# Mutating a minibinder against Ran guanine nucleotide release factor

The target was the metazoan Ran guanine nucleotide release factor.

Target sequence: MSRPLFGGALSATIPPNSKDISELREIPDNQEAFAHTQTDQSIIIELLEYQNHVEDTQAARYHFEDLAGDNKSSATGSWEVCGVEPLLQYQLECSSAWLLSGAQLISKFSEEAKNTVNIHLGLFRLPQYSTDILVTFNDPVIISHLSSSSCALSGSAATAWTLQDFHTLLQSLRLLDPGVFG

Starting binder sequence: VLELAREDGRVVEFDSEGADEEEYERRMEELIEELEREGEEGSEFYFLLKFFYYNPRIFKAMLRFNQ

Predicted starting complex, target first:
Amino acid sequence: MSRPLFGGALSATIPPNSKDISELREIPDNQEAFAHTQTDQSIIIELLEYQNHVEDTQAARYHFEDLAGDNKSSATGSWEVCGVEPLLQYQLECSSAWLLSGAQLISKFSEEAKNTVNIHLGLFRLPQYSTDILVTFNDPVIISHLSSSSCALSGSAATAWTLQDFHTLLQSLRLLDPGVFG
Amino acid sequence: VLELAREDGRVVEFDSEGADEEEYERRMEELIEELEREGEEGSEFYFLLKFFYYNPRIFKAMLRFNQ
């Protein structure tokens, strides 16, 4: 479903079973945040300052490492980049667009166990507007680690957002009013 | 001070002064586990708390806004 973003300055197709976090709590003006209604998945769209000191081919990695630092994942070996590639299908006018896949380890103090969160980033670089648009898909791993003679998939797992849903969102992203940047 | 209201009217406060990020993560984990033990997984407060737990960048921005 196509949704207005940032007061209608942008729009994107948001996958089904989404809750707009701003309906629950006011969030910063440079962010749009959607959470899956039944899983721990989220999608965040951020309007960030263009990092002019970073080459286009390295920019997605830069932003992932910056995110990892904010998520307490900056220690060596607590995060991993699995791949970076140009995003080939998109409508947004930008100088370059990138897709990064990676993972972060989130520690739980009470269990000594670690949660793995798969993270996918779409990055659109708009130097003409001094802006990097970052779209983040947080996909926490659901671990069914019990040895069980039955492997029943819940209806919640069947409704989970997929990487294709994320790609559809990235391909749908449009800029309708560049005044949002200024 | 960031204040989040539970559905029963109790308020949970997060104050960035004098506390580090590990303390906030621990408090969130404790609250999440408490709510799960109480059967409150359907509450709006639980939903929002889980979201902030997995999105510390947004949570930190909220803390700064409420300084």

All structures and binding effects described here were predicted by computation rather than measured.

## Round 1: R26I, Y54H and P56R

In the starting design, which served as the initial reference, binder R26 lay against target F109, Y54 against target D40, I106, V117 and P140, and P56 against target N71. With all three replaced, predicted binding was about the same, and the reference was kept.

I26 only grazed F109, and the smaller H54 retained just D40. R56 stayed against N71 and added a backbone hydrogen bond to it, while binder E25 gained hydrogen bonds to target S73 and S74. Gains and losses may have balanced.

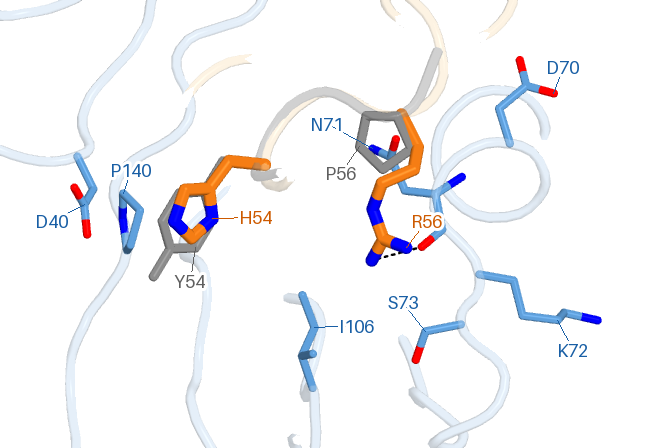
Y54H and P56R near target D40, N71, I106 and P140, with old side chains gray, new ones orange and target residues blue. Each close-up shows one of several predicted models, with close polar atoms joined by dashes; only those that persist from model to model count as bonds in the text.

## Round 2: L4F and A61S

Binder L4, on strand 1, rested against target R25, while A61, on helix 3, scarcely reached target P28. The pair was predicted to strengthen binding and entered the reference.

F4 remained against R25, and S61 formed a hydrogen bond with target Q31. Binder E44 also gained a salt bridge to R25. An aromatic ring suits arginine's flat charged group, and serine supplies a hydroxyl that alanine lacks, so either mutation could have helped.

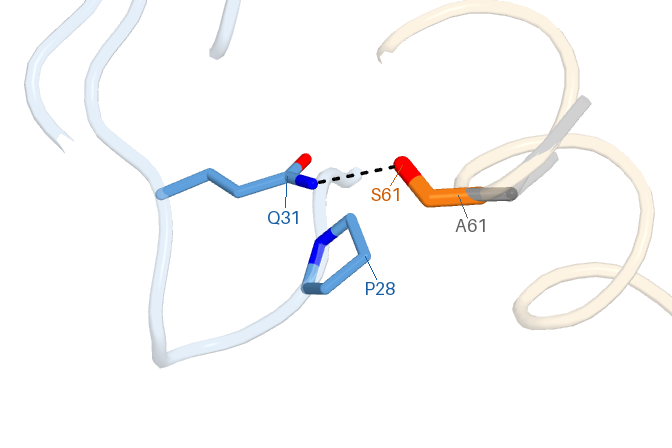
A61S beside target P28 and Q31.

## Round 3: V1P, A5E and N66Y

Binder V1 and A5 had no lasting target contact, and N66, late in helix 3, only brushed target E26. Predicted binding was stronger, and all three mutations were carried forward.

Y66 lay along E26 and hydrogen-bonded to its backbone, whereas P1 and E5 found no steady partner. Tyrosine's longer reach offered the most direct explanation, although it was not tested alone.

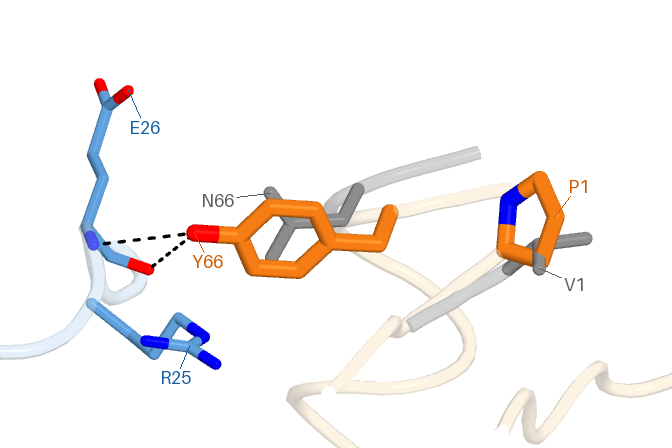
N66Y and V1P with target R25 and E26.

## Round 4: V11E, F47L and F65L

Binder V11 sat outside the interface on strand 2. F47, on helix 2, touched target K19, L24 and A35, and F65, on helix 3, covered the target loop from E26 to P28. Predicted binding was essentially unchanged, so the reference stood.

L47 kept K19 and A35, L65 still covered the loop, and E11 remained unengaged. Leucine apparently supplied enough nonpolar surface in place of either ring. The salt bridge from binder E44 to target R25 disappeared without evident net cost.

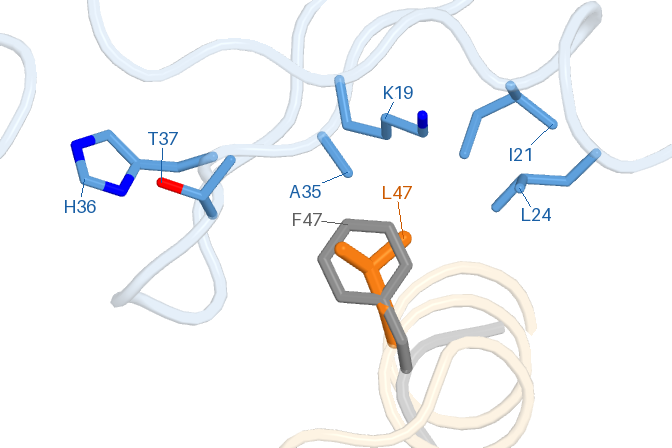
F47L among target K19, I21, L24 and A35.

## Round 5: F47L, K60R and F65L

The same leucine mutations were combined with one at binder K60, which formed a salt bridge with target D70 and hydrogen-bonded to its backbone. Predicted binding stayed level, and nothing was adopted.

R60 reproduced those interactions, as might be expected of another long, positive side chain. Both leucines behaved as before.

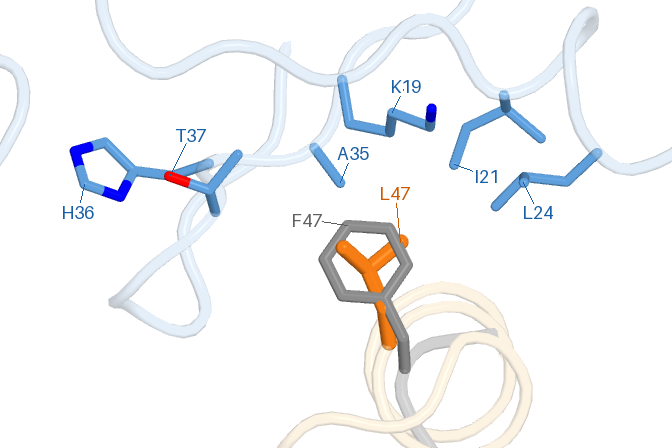
F47L facing target K19, L24 and A35.

## Round 6: E25M and F65L

Binder E25, on helix 1, hydrogen-bonded to target S73 and leaned on target F109, while F65 lay over target E26, I27 and P28. The mutations made little difference to predicted binding and were set aside.

L65 preserved the loop contacts, but M25 had no stable partner, suggesting that the glutamate's interactions were dispensable.

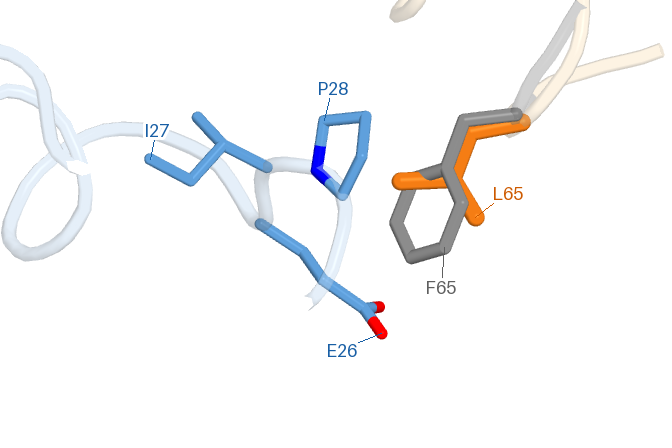
F65L against target E26, I27 and P28.

## Round 7: E29Q, L48W and I58D

Binder E29 touched target K108 and F109 and hydrogen-bonded to the latter's backbone. Binder L48 nestled against target I21, L24 and R25, and I58 against target I44. Predicted binding was far weaker, and the reference was retained.

The variant could not be placed reliably on the target, so its contacts were unknown. Aspartate may have put a charge against nonpolar I44, or tryptophan may have overfilled the leucine's space. A cost from E29Q could not be excluded.

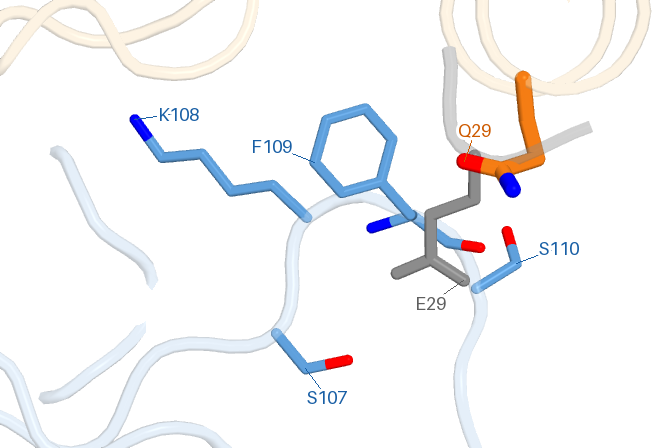
E29Q with target S107, K108, F109 and S110.

## Round 8: F4Y, N55Y and R57V

Binder F4 contacted target R25. N55, in the loop before helix 3, hydrogen-bonded to target S42 and N138, and R57 formed salt bridges with target E46, D66 and D70. Together the mutations were predicted to weaken binding greatly and were discarded.

No trustworthy bound arrangement emerged. Valine cannot pair with an acidic cluster, and tyrosine would probably fit poorly in the compact asparagine's polar site, but the effects could not be separated.

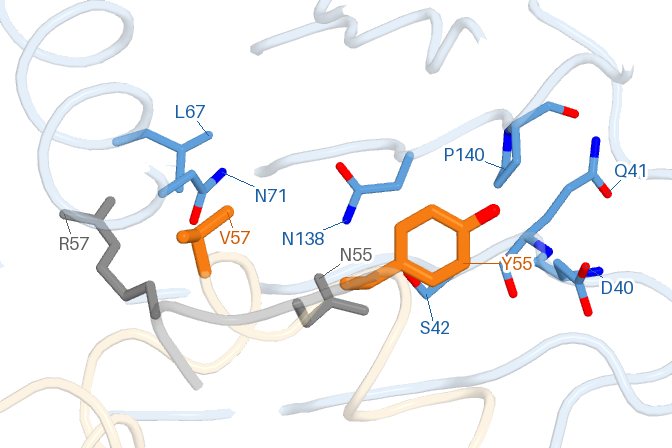
R57V and N55Y overlaid on the earlier design's pose, near target S42, L67, N71 and N138.

## Round 9: E3R and F65L

Binder E3, on strand 1, made a backbone hydrogen bond to target R25, and F65 covered the adjoining target loop. Predicted binding was comparable to that of the reference, which remained in place.

R3 kept the hydrogen bond and L65 kept the loop contacts. The charge reversal was probably tolerated because a backbone interaction depends little on the side chain.

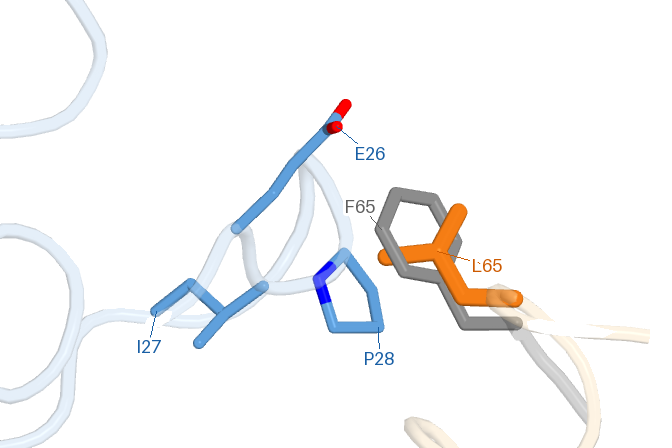
F65L beside the target loop of E26, I27 and P28.

## Round 10: E25F, R26Q and R57F

Binder E25 and R26 both touched target F109, with E25 also bonded to target S73, while R57 engaged target E46, D66 and D70. This combination gave weaker predicted binding and was not kept.

Q26 still met F109, but F25 hardly did. F57 settled against target I44, L67 and D70 without any salt bridge. Since positions 25 and 26 had tolerated other replacements, the likeliest cause was that nonpolar contact could not substitute for arginine's charge.

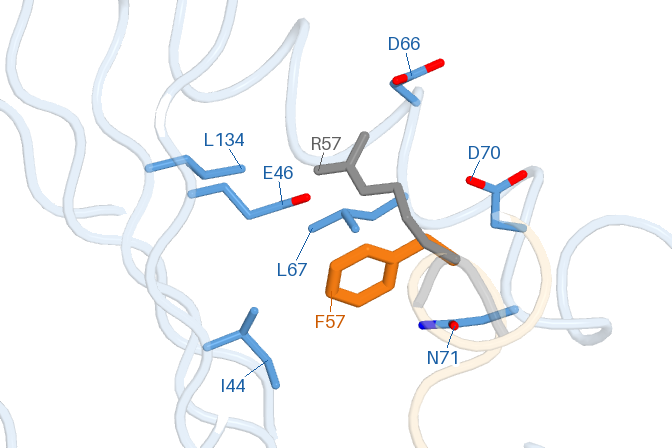
R57F among target I44, E46, D66, L67 and D70.

## Round 11: E25H, E33T and S61L

Each replaced binder residue made a hydrogen bond: E25 to target S73, E33 to target S110, and S61 to target Q31. E33 also sat near the like-charged target E111. No appreciable change in binding was predicted, and the reference stood.

H25 lay against target I106 and F109, L61 lay against Q31, and T33 withdrew from the interface. New packing and relief of repulsion may have offset the lost hydrogen bonds.

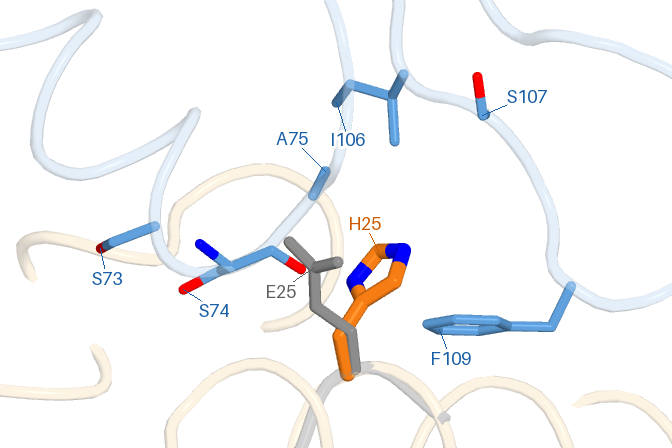
E25H near target S73, I106 and F109.

## Round 12: F4Y, E29K and E44D

Binder F4 rested on target R25, E29 held the target's K108 and F109, and E44 touched target L24 while pairing with R25. Predicted binding became much weaker, and the mutations were dropped.

Y4 lost steady contact, and the shorter D44 kept only L24. K29 still touched F109 but lost K108 and the hydrogen bond to the F109 backbone. Because the E44 salt bridge had been expendable earlier, placing a lysine near positive K108 or disengaging position 4 seemed more plausible causes.

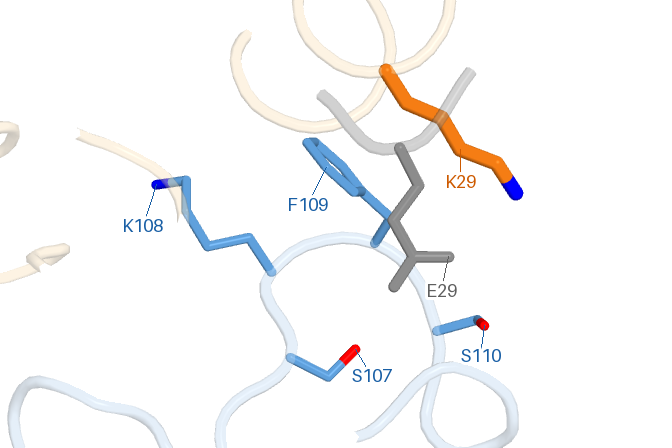
E29K beside target S107, K108, F109 and S110.

## Round 13: E25Q, L48K and P56I

Binder E25 contacted target S73 and F109, L48 met target I21, L24 and R25, and P56 began helix 3 against target N71. The set was predicted to weaken binding sharply, leaving the reference unchanged.

The modelled complex was too uncertain to assign contacts. Positions 25 and 56 had accepted other residues, which pointed tentatively to L48K, since lysine would bring a positive charge to a nonpolar patch bordered by arginine.

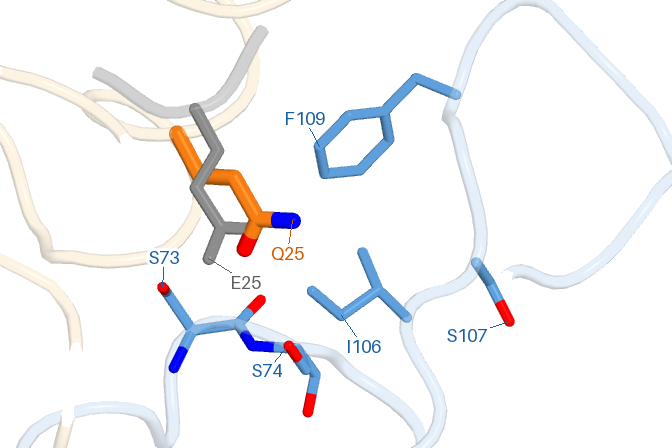
E25Q superimposed on the earlier design's pose, near target S73, I106 and F109.

## Round 14: K50Y, Y53F and Y66L

Binder K50 formed a salt bridge with target D40, Y53 lightly touched target I106 and K108, and Y66 hydrogen-bonded to the backbone of target E26. Predicted binding was far weaker, so none was retained.

Y50 touched D40 without pairing charges, and L66 lost the hydrogen bond and nearly all contact with E26. F53 sat more fully against target I106, S107 and K108, but the lost polar interactions presumably outweighed that gain.

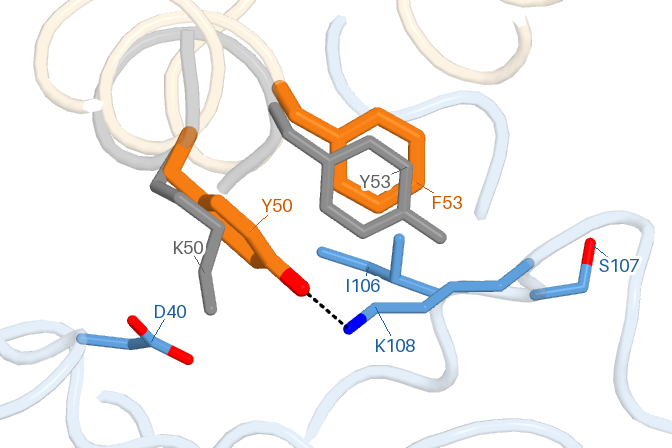
Y53F and K50Y with target D40, I106, S107 and K108.

## Round 15: E44R, F51M and M62A

Binder E44 paired with target R25, F51 spanned target I21, A33, S42 and I44, and M62 touched target R25 and I27. A large weakening of binding was predicted, and the reference was kept.

The binder had no dependable placement. Methionine may have filled the ring's broad site poorly, alanine offered less nonpolar surface, and R44 could have repelled R25. Any of these might have contributed.

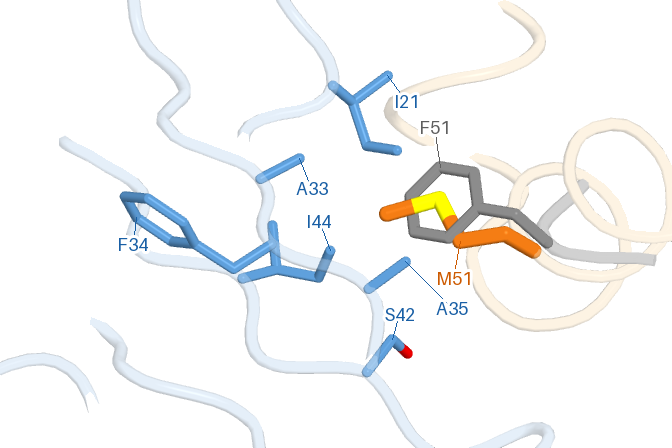
F51M among target I21, A33, S42 and I44.

## Round 16: G18K, M28V and F47L

Binder G18, in a loop, and M28, on helix 1, had no persistent target contact, whereas F47 touched target K19, L24 and A35. Predicted binding was stronger, and this variant became the reference.

K18 and V28 stayed off the target, and L47 kept K19 and A35. Elsewhere, binder E25 gained a salt bridge to target K72, Y53 a hydrogen bond to target N115, and L2 a contact with target R25, although E44 and L48 lost theirs with R25. F47L had previously appeared in neutral combinations, so the other mutations may have acted indirectly on the binder's shape. Contacts at the mutated sites did not explain the gain.

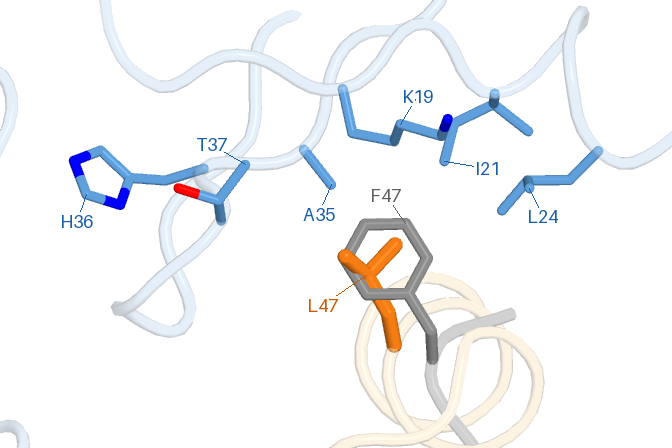
F47L with target K19, I21, L24 and A35.

## The final design and the target's preferences

The round 16 design was the best overall, with far stronger predicted binding than the start. It carried V1P, L4F, A5E, G18K, M28V, F47L, A61S and N66Y.

Final binder sequence: PLEFEREDGRVVEFDSEKADEEEYERRVEELIEELEREGEEGSEFYLLLKFFYYNPRIFKSMLRFYQ

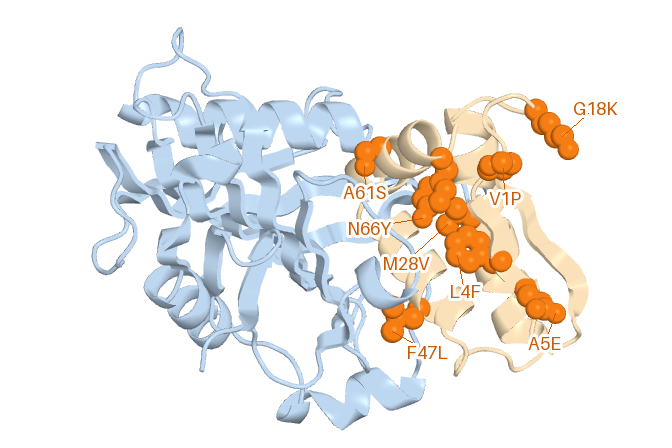
The final complex, with the target pale blue, the binder pale orange and side chains that differ from the start as orange spheres.

Because mutations were always combined, preferences at single positions remained inferences. The predictions favored a nonpolar center, with binder L48, F51, I58 and M62 covering target I21, L24, I27, A33 and I44. Around it they favored complementary polar groups: binder R57 against target E46, D66 and D70, K50 against target D40, N55 bonded to target S42 and N138, and E29 beside target K108 and F109. Along the target loop from R25 to P28, the favored designs carried phenylalanine at binder position 4 and tyrosine at 66.

Either leucine or phenylalanine served at binder positions 47 and 65, and positions 3, 25, 33, 60 and 61 tolerated the replacements made in neutral rounds. The predictions disfavored combinations that put charge or excess bulk into the nonpolar center, trimmed its side chains, removed the positive charge at 50 or 57, or reversed the negative charge at 29.